# Designing a minibinder against a DUF1579 domain-containing protein

The target is a DUF1579 domain-containing protein.

Target sequence: MAQDHLAASSPLPEHARLSAFAGEWDGEEMVFPSRWTAGGPATSRTVARMDLNGFYLIQDSVQMRDGKQVFATHGLFTYDRDDRTYKLFWYDSLGYTPPSPASGGWVGNTLTLVRGSLRGNARHVYEIINEDSYSLKIQFSPDAEGWADVLTGVYRRIH

Starting binder: GESEEERRRRKREEAKEEVKKLFESLAKKYPGLSDAFTTFLDEAYDSMVDYVANSSPESRERFIRQFKRFVERLAEAERERAERRR

Computed backbone of the complex, before any changes:
Amino acid sequence: MAQDHLAASSPLPEHARLSAFAGEWDGEEMVFPSRWTAGGPATSRTVARMDLNGFYLIQDSVQMRDGKQVFATHGLFTYDRDDRTYKLFWYDSLGYTPPSPASGGWVGNTLTLVRGSLRGNARHVYEIINEDSYSLKIQFSPDAEGWADVLTGVYRRIH
Amino acid sequence: GESEEERRRRKREEAKEEVKKLFESLAKKYPGLSDAFTTFLDEAYDSMVDYVANSSPESRERFIRQFKRFVERLAEAERERAERRR
């Protein structure tokens, strides 16, 4: 008697850990000025869910300033079993083609994901504060030696 | 009279004082905030000064109000972090 099919794979604990970000979130953000933006305070609404059999966290966020949408993102988080890192595929409303995912992992309650490119290095730093709040820093470094904030945010779960 | 360069310099110095007063007010309102909060204020300082020096009174008031709300959320997050560490 032989089994002639492969068993369906199941999500790992590493995939399940991403569920900490699932839900609907109200954000207070600070965007730092740069060549591309004047910066300033903003608010956001984020909706995220575990999907695709629990292998992915699908995250959609909208940033508001003065009651108007000024930026939006679509992110796919997962854990890559082959290289044992977390991945973030990040798309935005500025129309840039994403070159590659950011990758990284957890240290304590902080998930850090880094992406390099010809234009420099971007880093997303998520900290779980408790079950109802997390913070985010998005940072840039031309050489990965020193990091400057581009965005800082604090997010609270909407019930 | 005052040259354009002298006017720009004066407005920037006035903005520095206004931002300093704002940060002192926030520090008084939220005593005992963490190094992360202090680091954030240090990183935001130059941007705040530039904005205040170059914005209208109405835009400045709106910006300061929004910044205070953001700082309130940071302070709440910091208290929640302290509760986690206990």

Every structure and outcome here is a prediction, with no affinity measurement behind it.

## Step 1: R69P + E80D

What happens when the binder's third helix takes a proline and a shorter acid?

Result: The modelled interface deteriorates, and no reliable bound pose emerges. In the starting design, binder Arg69 rests on target Glu28, while Glu80 hydrogen-bonds to target Ser133 and forms a salt bridge with Arg156. Proline tends to disrupt helices and aspartate has less reach, so either could be responsible. The starting design remains the incumbent, the best so far.

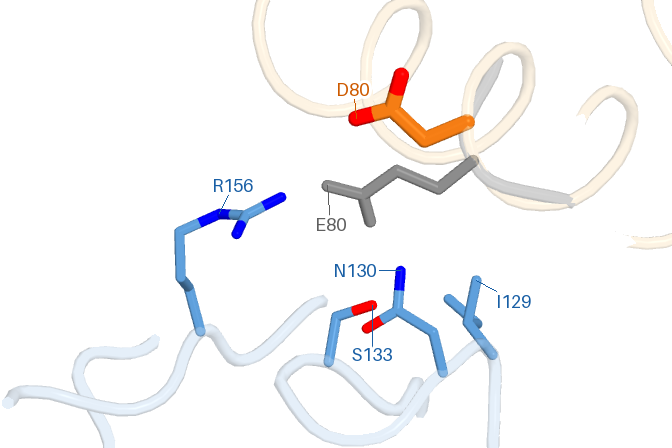
E80D laid onto the starting pose near target Ser133 and Arg156, with the old side chain gray, the new one orange and target residues blue. Here and below, any dashes link polar atoms that lie close in one sampled model; a bond that most other predictions lack is treated as absent in the text.

## Step 2: E43H + F70H

How does the binder fare with histidine in both helix 2 and helix 3?

Result: The predicted effect is negative, leaving the pose uncertain and the incumbent in place. Binder Glu43 sits near the like-charged target Asp149, so removing its charge seems harmless. Phe70, however, covers target Glu28, Glu29, Met30 and Thr152. A smaller, more polar ring may cover that patch poorly, though the pair cannot be separated.

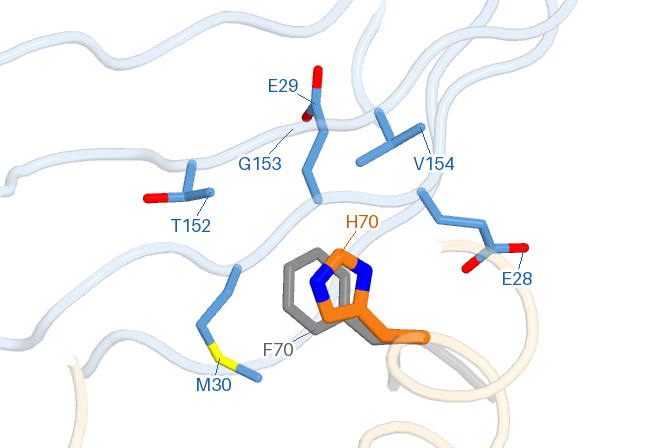
F70H laid onto the starting pose beside target Glu28, Met30 and Thr152.

## Step 3: F67V

What follows from trading a helix 3 aromatic ring for a small branched side chain?

Result: The modelled interface improves, and F67V joins the incumbent. Binder Phe67 lies against target Met30, whereas valine meets Pro41. Binder Ser47 also gains a hydrogen bond to the backbone of target Ala38. The smaller side chain may let the helices settle differently against this loop.

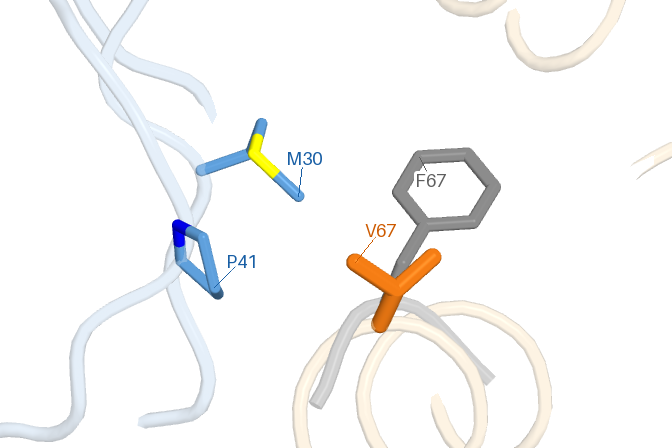
F67V with target Met30 and Pro41.

## Step 4: Q66G + A77L

Suppose helix 3 loses one side chain and enlarges another?

Result: The effect is predicted to be positive, and both mutations are kept. Binder Ala77 reaches only target Val154, but leucine spans Ile129, Ser135 and Val154, plausibly burying more of these strands. Gly66 retains just a trace of glutamine's contact with target Pro41. Elsewhere, binder Phe63 gains target Gly40, while Arg81 gives up its packing on target Glu127 and its hydrogen bond to Ser135. Leucine is an appealing explanation, but it is not tested alone.

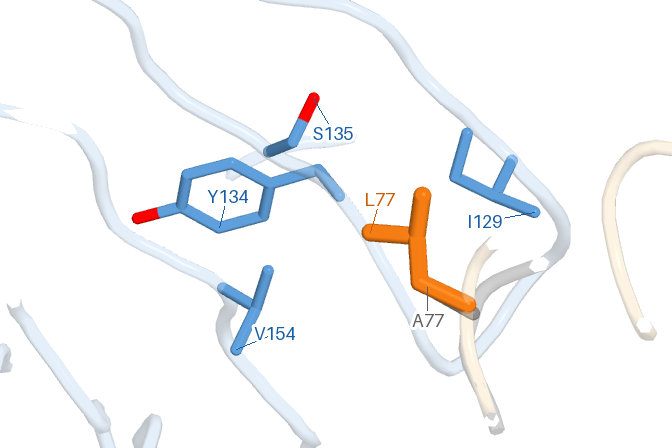
A77L among target Ile129, Ser135 and Val154.

## Step 5: F63I + E76D

What do two smaller side chains of similar character do in helix 3?

Result: The modelled interface deteriorates sharply, with no dependable pose, so both are dropped. Binder Phe63 lies over target Gly40 and Pro41, a surface that a flat ring may fit better than branched isoleucine. Binder Glu76 pairs with target Arg156, which aspartate may struggle to reach.

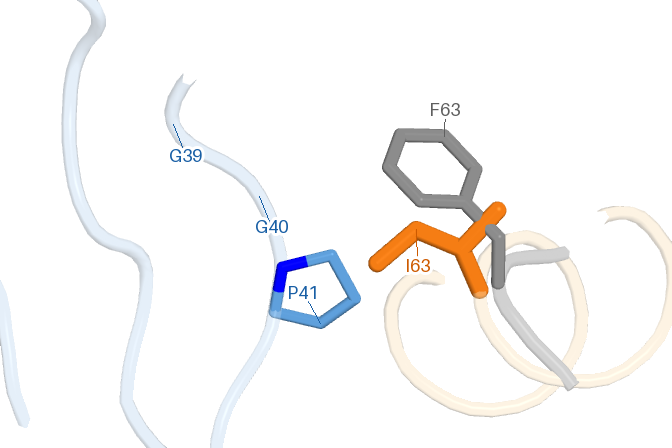
F63I laid onto the incumbent's pose near target Gly40 and Pro41.

## Step 6: E43K

What does reversing a single charge in helix 2 do?

Result: The predicted effect is neutral, and the incumbent stands. Binder Glu43 touches target Phe32 and lies near Asp149. Lysine removes that repulsion but finds no lasting partner, and binder Phe63 loses contact with target Gly40. The gain and the losses may cancel.

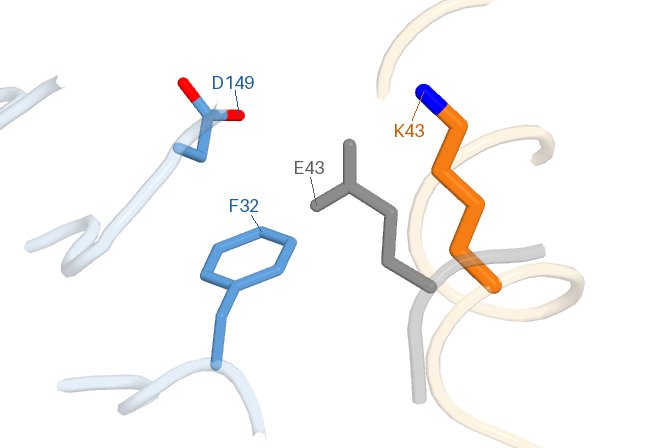
E43K with target Phe32 and Asp149.

## Step 7: A44Y + F63L

What if helix 2 gains a ring while helix 3 loses one?

Result: The predicted effect is strongly negative, and the binder cannot be placed reliably. Binder Ala44 only grazes target Pro33, and a rigid tyrosine may be too bulky there. Leucine, like isoleucine earlier, removes the ring over target Gly40 and Pro41. Neither mutation is kept.

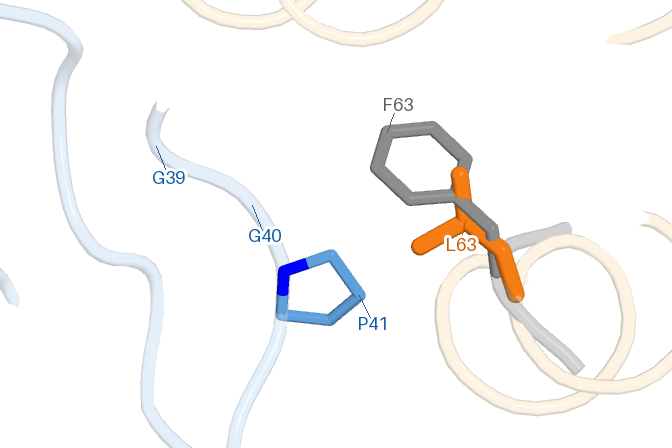
F63L laid onto the incumbent's pose beside target Gly40 and Pro41.

## Step 8: R62F + R81E

How does helix 3 respond when two arginines give way to a ring and an acid?

Result: The modelled interface deteriorates badly, and the pair is discarded without a convincing pose. Binder Arg62 forms a salt bridge with target Asp66; Arg81 forms one with target Glu127 and leans on Ile129. Phenylalanine cannot supply the first charge, and glutamate would likely repel Glu127.

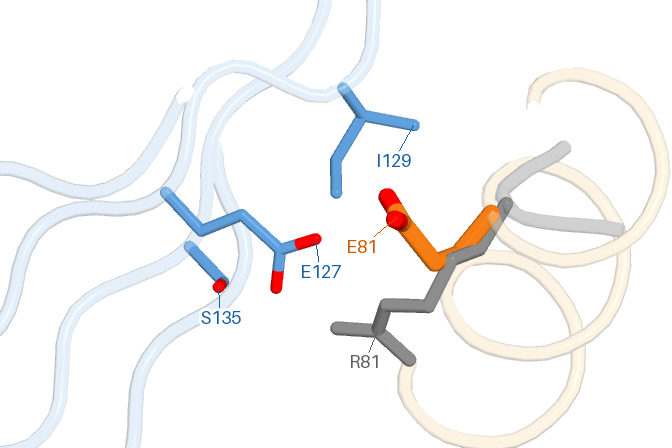
R81E laid onto the incumbent's pose near target Glu127 and Ile129.

## Step 9: Y51W + R62F

And if R62F comes with a larger ring in helix 2?

Result: A large negative effect is predicted, with the pose unresolved, so the incumbent stays. Binder Tyr51 hydrogen-bonds to target Asp66, the same residue that Arg62 engages. Removing both the hydroxyl and the positive charge probably leaves that aspartate poorly partnered. R62F appears only in pairs, so its own cost is unknown.

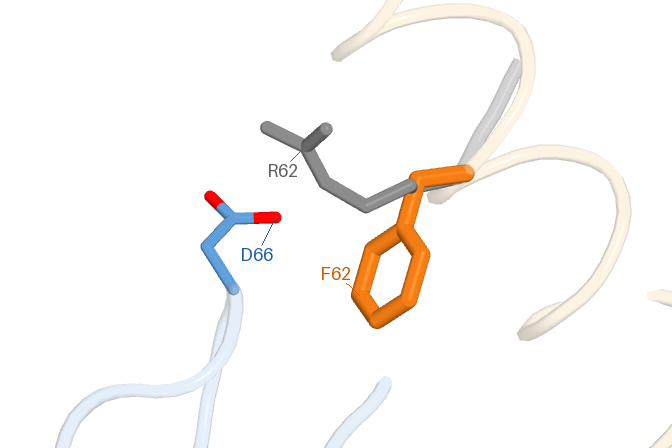
R62F laid onto the incumbent's pose beside target Asp66.

## Step 10: A44M + F63Y

What happens with methionine at binder position 44 and tyrosine at 63?

Result: The modelled interface improves, and both enter the incumbent. Where binder Ala44 brushes target Pro33, methionine nestles against Met30, Phe32 and Pro33. Its flexible chain may fit this hydrophobic patch more readily than the tyrosine of step 7. Binder Tyr63 preserves the ring's contacts with target Gly40 and Pro41. The new packing points toward Met44, although the credit belongs to the pair.

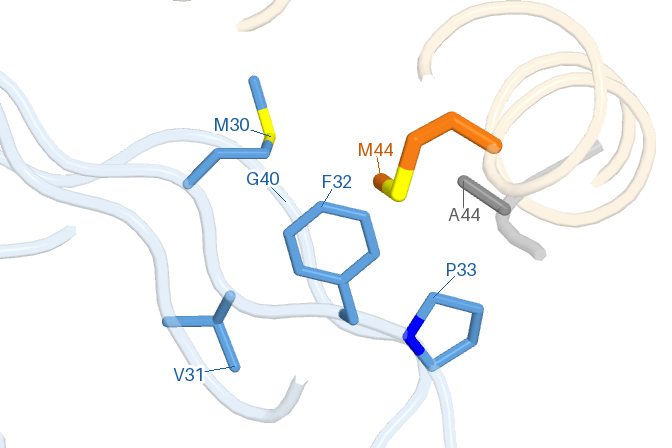
A44M with target Met30, Phe32 and Pro33.

## Step 11: F70L + R81E

How do a leucine and a charge reversal in helix 3 fare together?

Result: The predicted effect is severely negative; no trustworthy pose is found, and neither is retained. Leucine is hydrophobic but may lack the breadth of binder Phe70 across target Glu28, Glu29, Met30 and Thr152. R81E again replaces the partner of target Glu127 with a like charge.

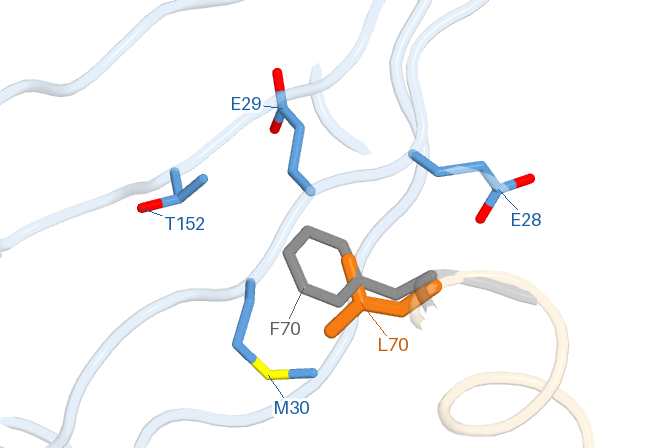
F70L laid onto the incumbent's pose near target Glu28, Met30 and Thr152.

## Step 12: E43D + E80R

What if one binder glutamate shortens and another becomes arginine?

Result: The modelled interface deteriorates greatly and loses its defined pose, so the incumbent holds. Binder Glu80 hydrogen-bonds to target Asn130 and Ser133 and pairs with Arg156. Arginine would bring two positive charges together and cannot accept those hydrogen bonds. Asp43, meanwhile, keeps a negative charge near target Asp149 and may reach Phe32 less well.

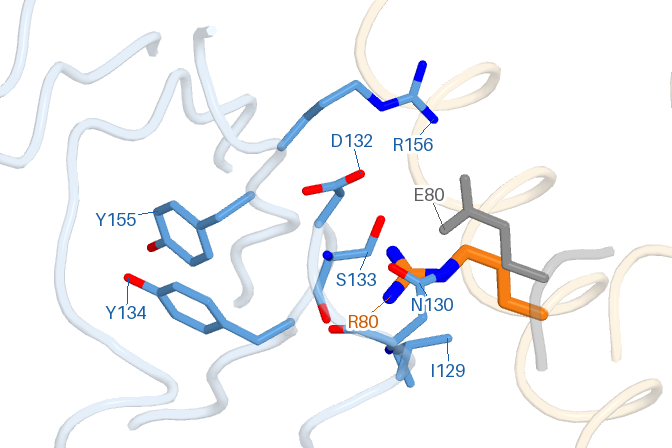
E80R laid onto the incumbent's pose near target Asn130, Ser133 and Arg156.

## Step 13: R81H

What does histidine alone do at binder position 81?

Result: The predicted effect is strongly negative, with no reliable pose, and arginine stays. Histidine is shorter and mostly uncharged at neutral pH, so it probably cannot both pair with target Glu127 and lie along Ile129. This single mutation isolates the importance of Arg81, and suggests that R81E contributes to the losses in steps 8 and 11.

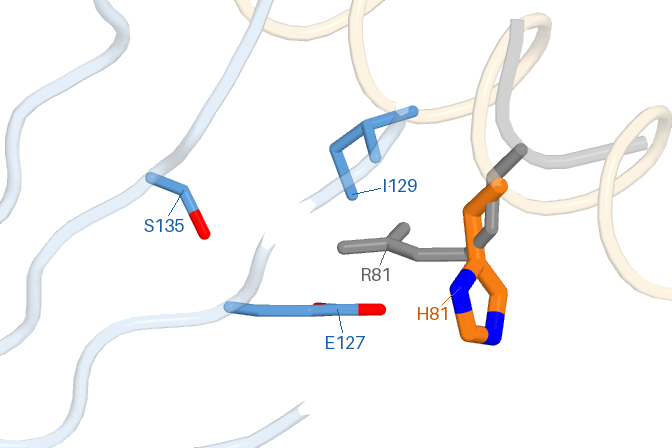
R81H laid onto the incumbent's pose beside target Glu127 and Ile129.

## Step 14: S47D + F70L

How does F70L fare alongside a new acid in helix 2?

Result: The modelled interface deteriorates steeply, leaving the placement in doubt, and both are rejected. Binder Ser47 sits against target Pro33, where a charge may be costly to bury. Leucine again removes the ring over target Met30 and its neighbours. Every variant lacking Phe70 fares worse, although each carries a second mutation.

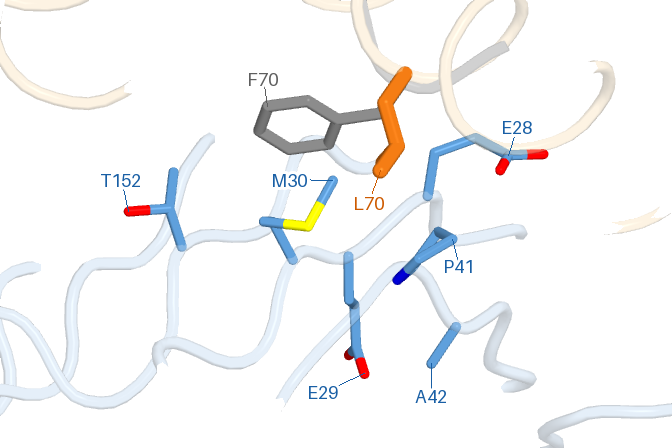
F70L laid onto the incumbent's pose with target Glu28, Glu29, Met30 and Thr152.

## Step 15: V67F + E76W

What if phenylalanine returns to binder position 67 and tryptophan arrives at 76?

Result: The modelled interface is about as good as before, so the incumbent is unchanged. Binder Phe67 swaps target Pro41 for Met30. Trp76 trades a salt bridge with target Arg156 for packing on Ser133, Val154 and Arg156. Binder Arg73 gains a hydrogen bond to the target's Val154 backbone and contact with Arg156. However, binder Leu77 loses target Ser135, and Glu80 loses its bonds to target Ser133 and Arg156. New packing seems to offset the losses.

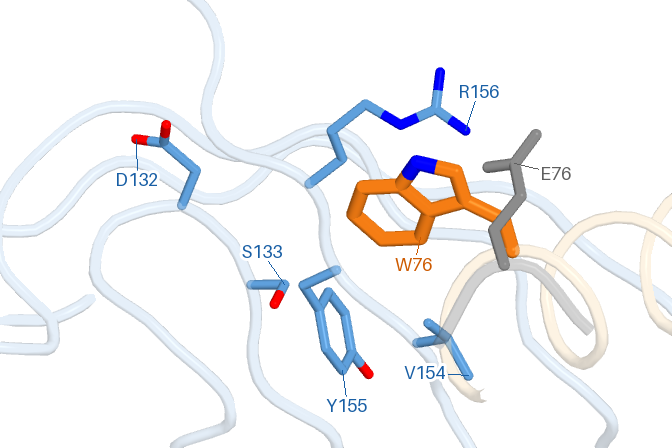
E76W with target Ser133, Val154 and Arg156.

## Step 16: E43K + S47G

What does E43K do when a glycine sits one helical turn away?

Result: The predicted effect is positive, and both mutations are carried forward. Binder Lys43 keeps the contact with target Phe32 and turns repulsion from Asp149 into a salt bridge. Gly47 only skims target Pro33 and Ala38, where serine presses on Pro33. Why does lysine find a partner here but not in step 6? Glycine may make room, but the binder has also acquired Met44 and Tyr63, so the cause remains open.

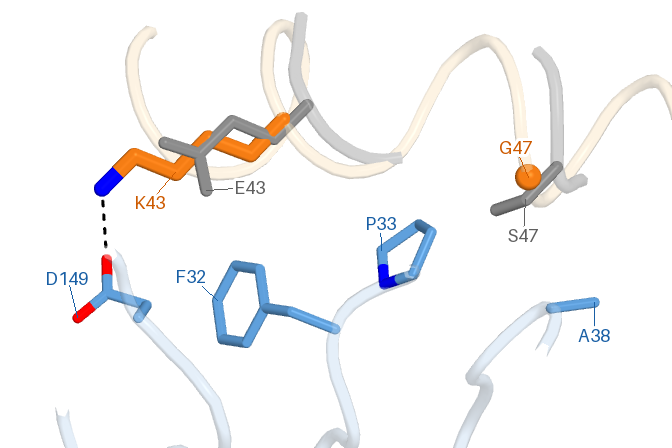
E43K + S47G with target Phe32, Pro33, Ala38 and Asp149.

## Step 17: R12K + P57E

What comes of a conservative swap in helix 1 and a proline replacement in helix 3?

Result: The predicted effect is negligible, and neither is adopted. Binder positions 12 and 57 make no persistent target contact before or after, which probably explains the indifference.

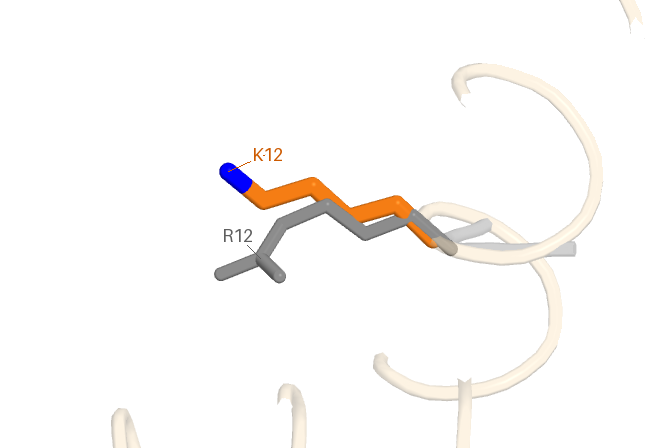
R12K, with no target residue near enough to be drawn.

## Step 18: R65E + R84Q

What happens when helix 3 exchanges two arginines for glutamate and glutamine?

Result: The modelled interface holds roughly level, and the incumbent remains. Binder position 65 has no lasting target contact either way. Arg84 pairs with target Glu127, hydrogen-bonds to the Ile128 backbone and touches Ile129; glutamine merely rests on Asn130. Binder Leu77 also loses target Ser135. The contacts do not explain why this costs so little, though Arg81 may suffice for Glu127.

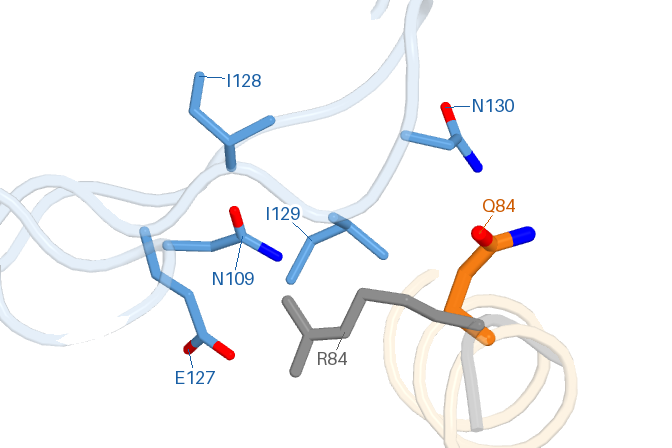
R84Q with target Glu127, Ile128, Ile129 and Asn130.

## The final design

The best design comes from step 16 and carries E43K + A44M + S47G + F63Y + Q66G + F67V + A77L. Its interface is confidently modelled, and it is predicted to be far better than the start.

Final binder: GESEEERRRRKREEAKEEVKKLFESLAKKYPGLSDAFTTFLDKMYDGMVDYVANSSPESRERYIRGVKRFVERLAELERERAERRR

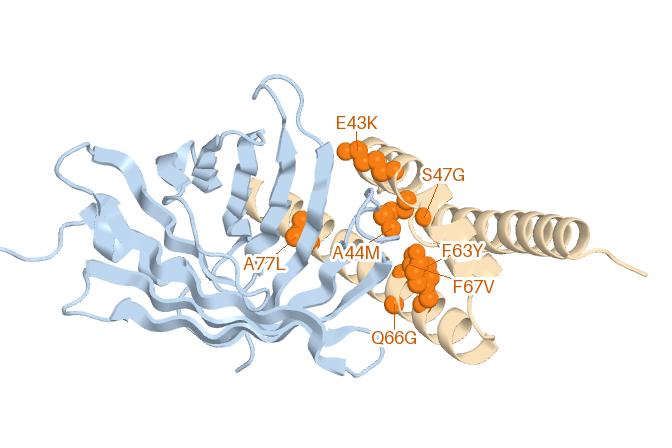
The final complex, with the target pale blue, the binder pale orange and side chains that differ from the start as orange spheres.

## What does this target want from a binder?

The predictions favor a hydrophobic centre built from well-fitted shapes. Binder Phe40, Met44 and Phe70 converge on target Met30, with flexible Met44 extending to Phe32 and Pro33. An aromatic ring at binder position 63 covers target Gly40 and Pro41, with compact Val67 alongside, and Leu77 spans target Ile129, Ser135 and Val154. Glycine is accommodated at binder positions 47 and 66.

Around this centre, they favor long side chains of complementary charge. The clearest case is binder Arg81 against target Glu127. Binder Arg62 meets target Asp66, Arg69 and Arg73 meet target Glu28, and Arg73 also reaches Asp26. Lys43 can pair with target Asp149, depending on its surroundings. Binder Glu76 and Glu80 suit target Arg156 and Ser133, although position 76 and Arg84 both appear replaceable.

The predictions argue against replacing Arg81. With less certainty, because the mutations come in pairs, they also disfavor losing the ring at binder position 63 or 70, stripping target Asp66 of its partners, shortening the acids at 76 and 80, reversing the charge at 80, and placing tyrosine at 44, aspartate at 47 or proline at 69.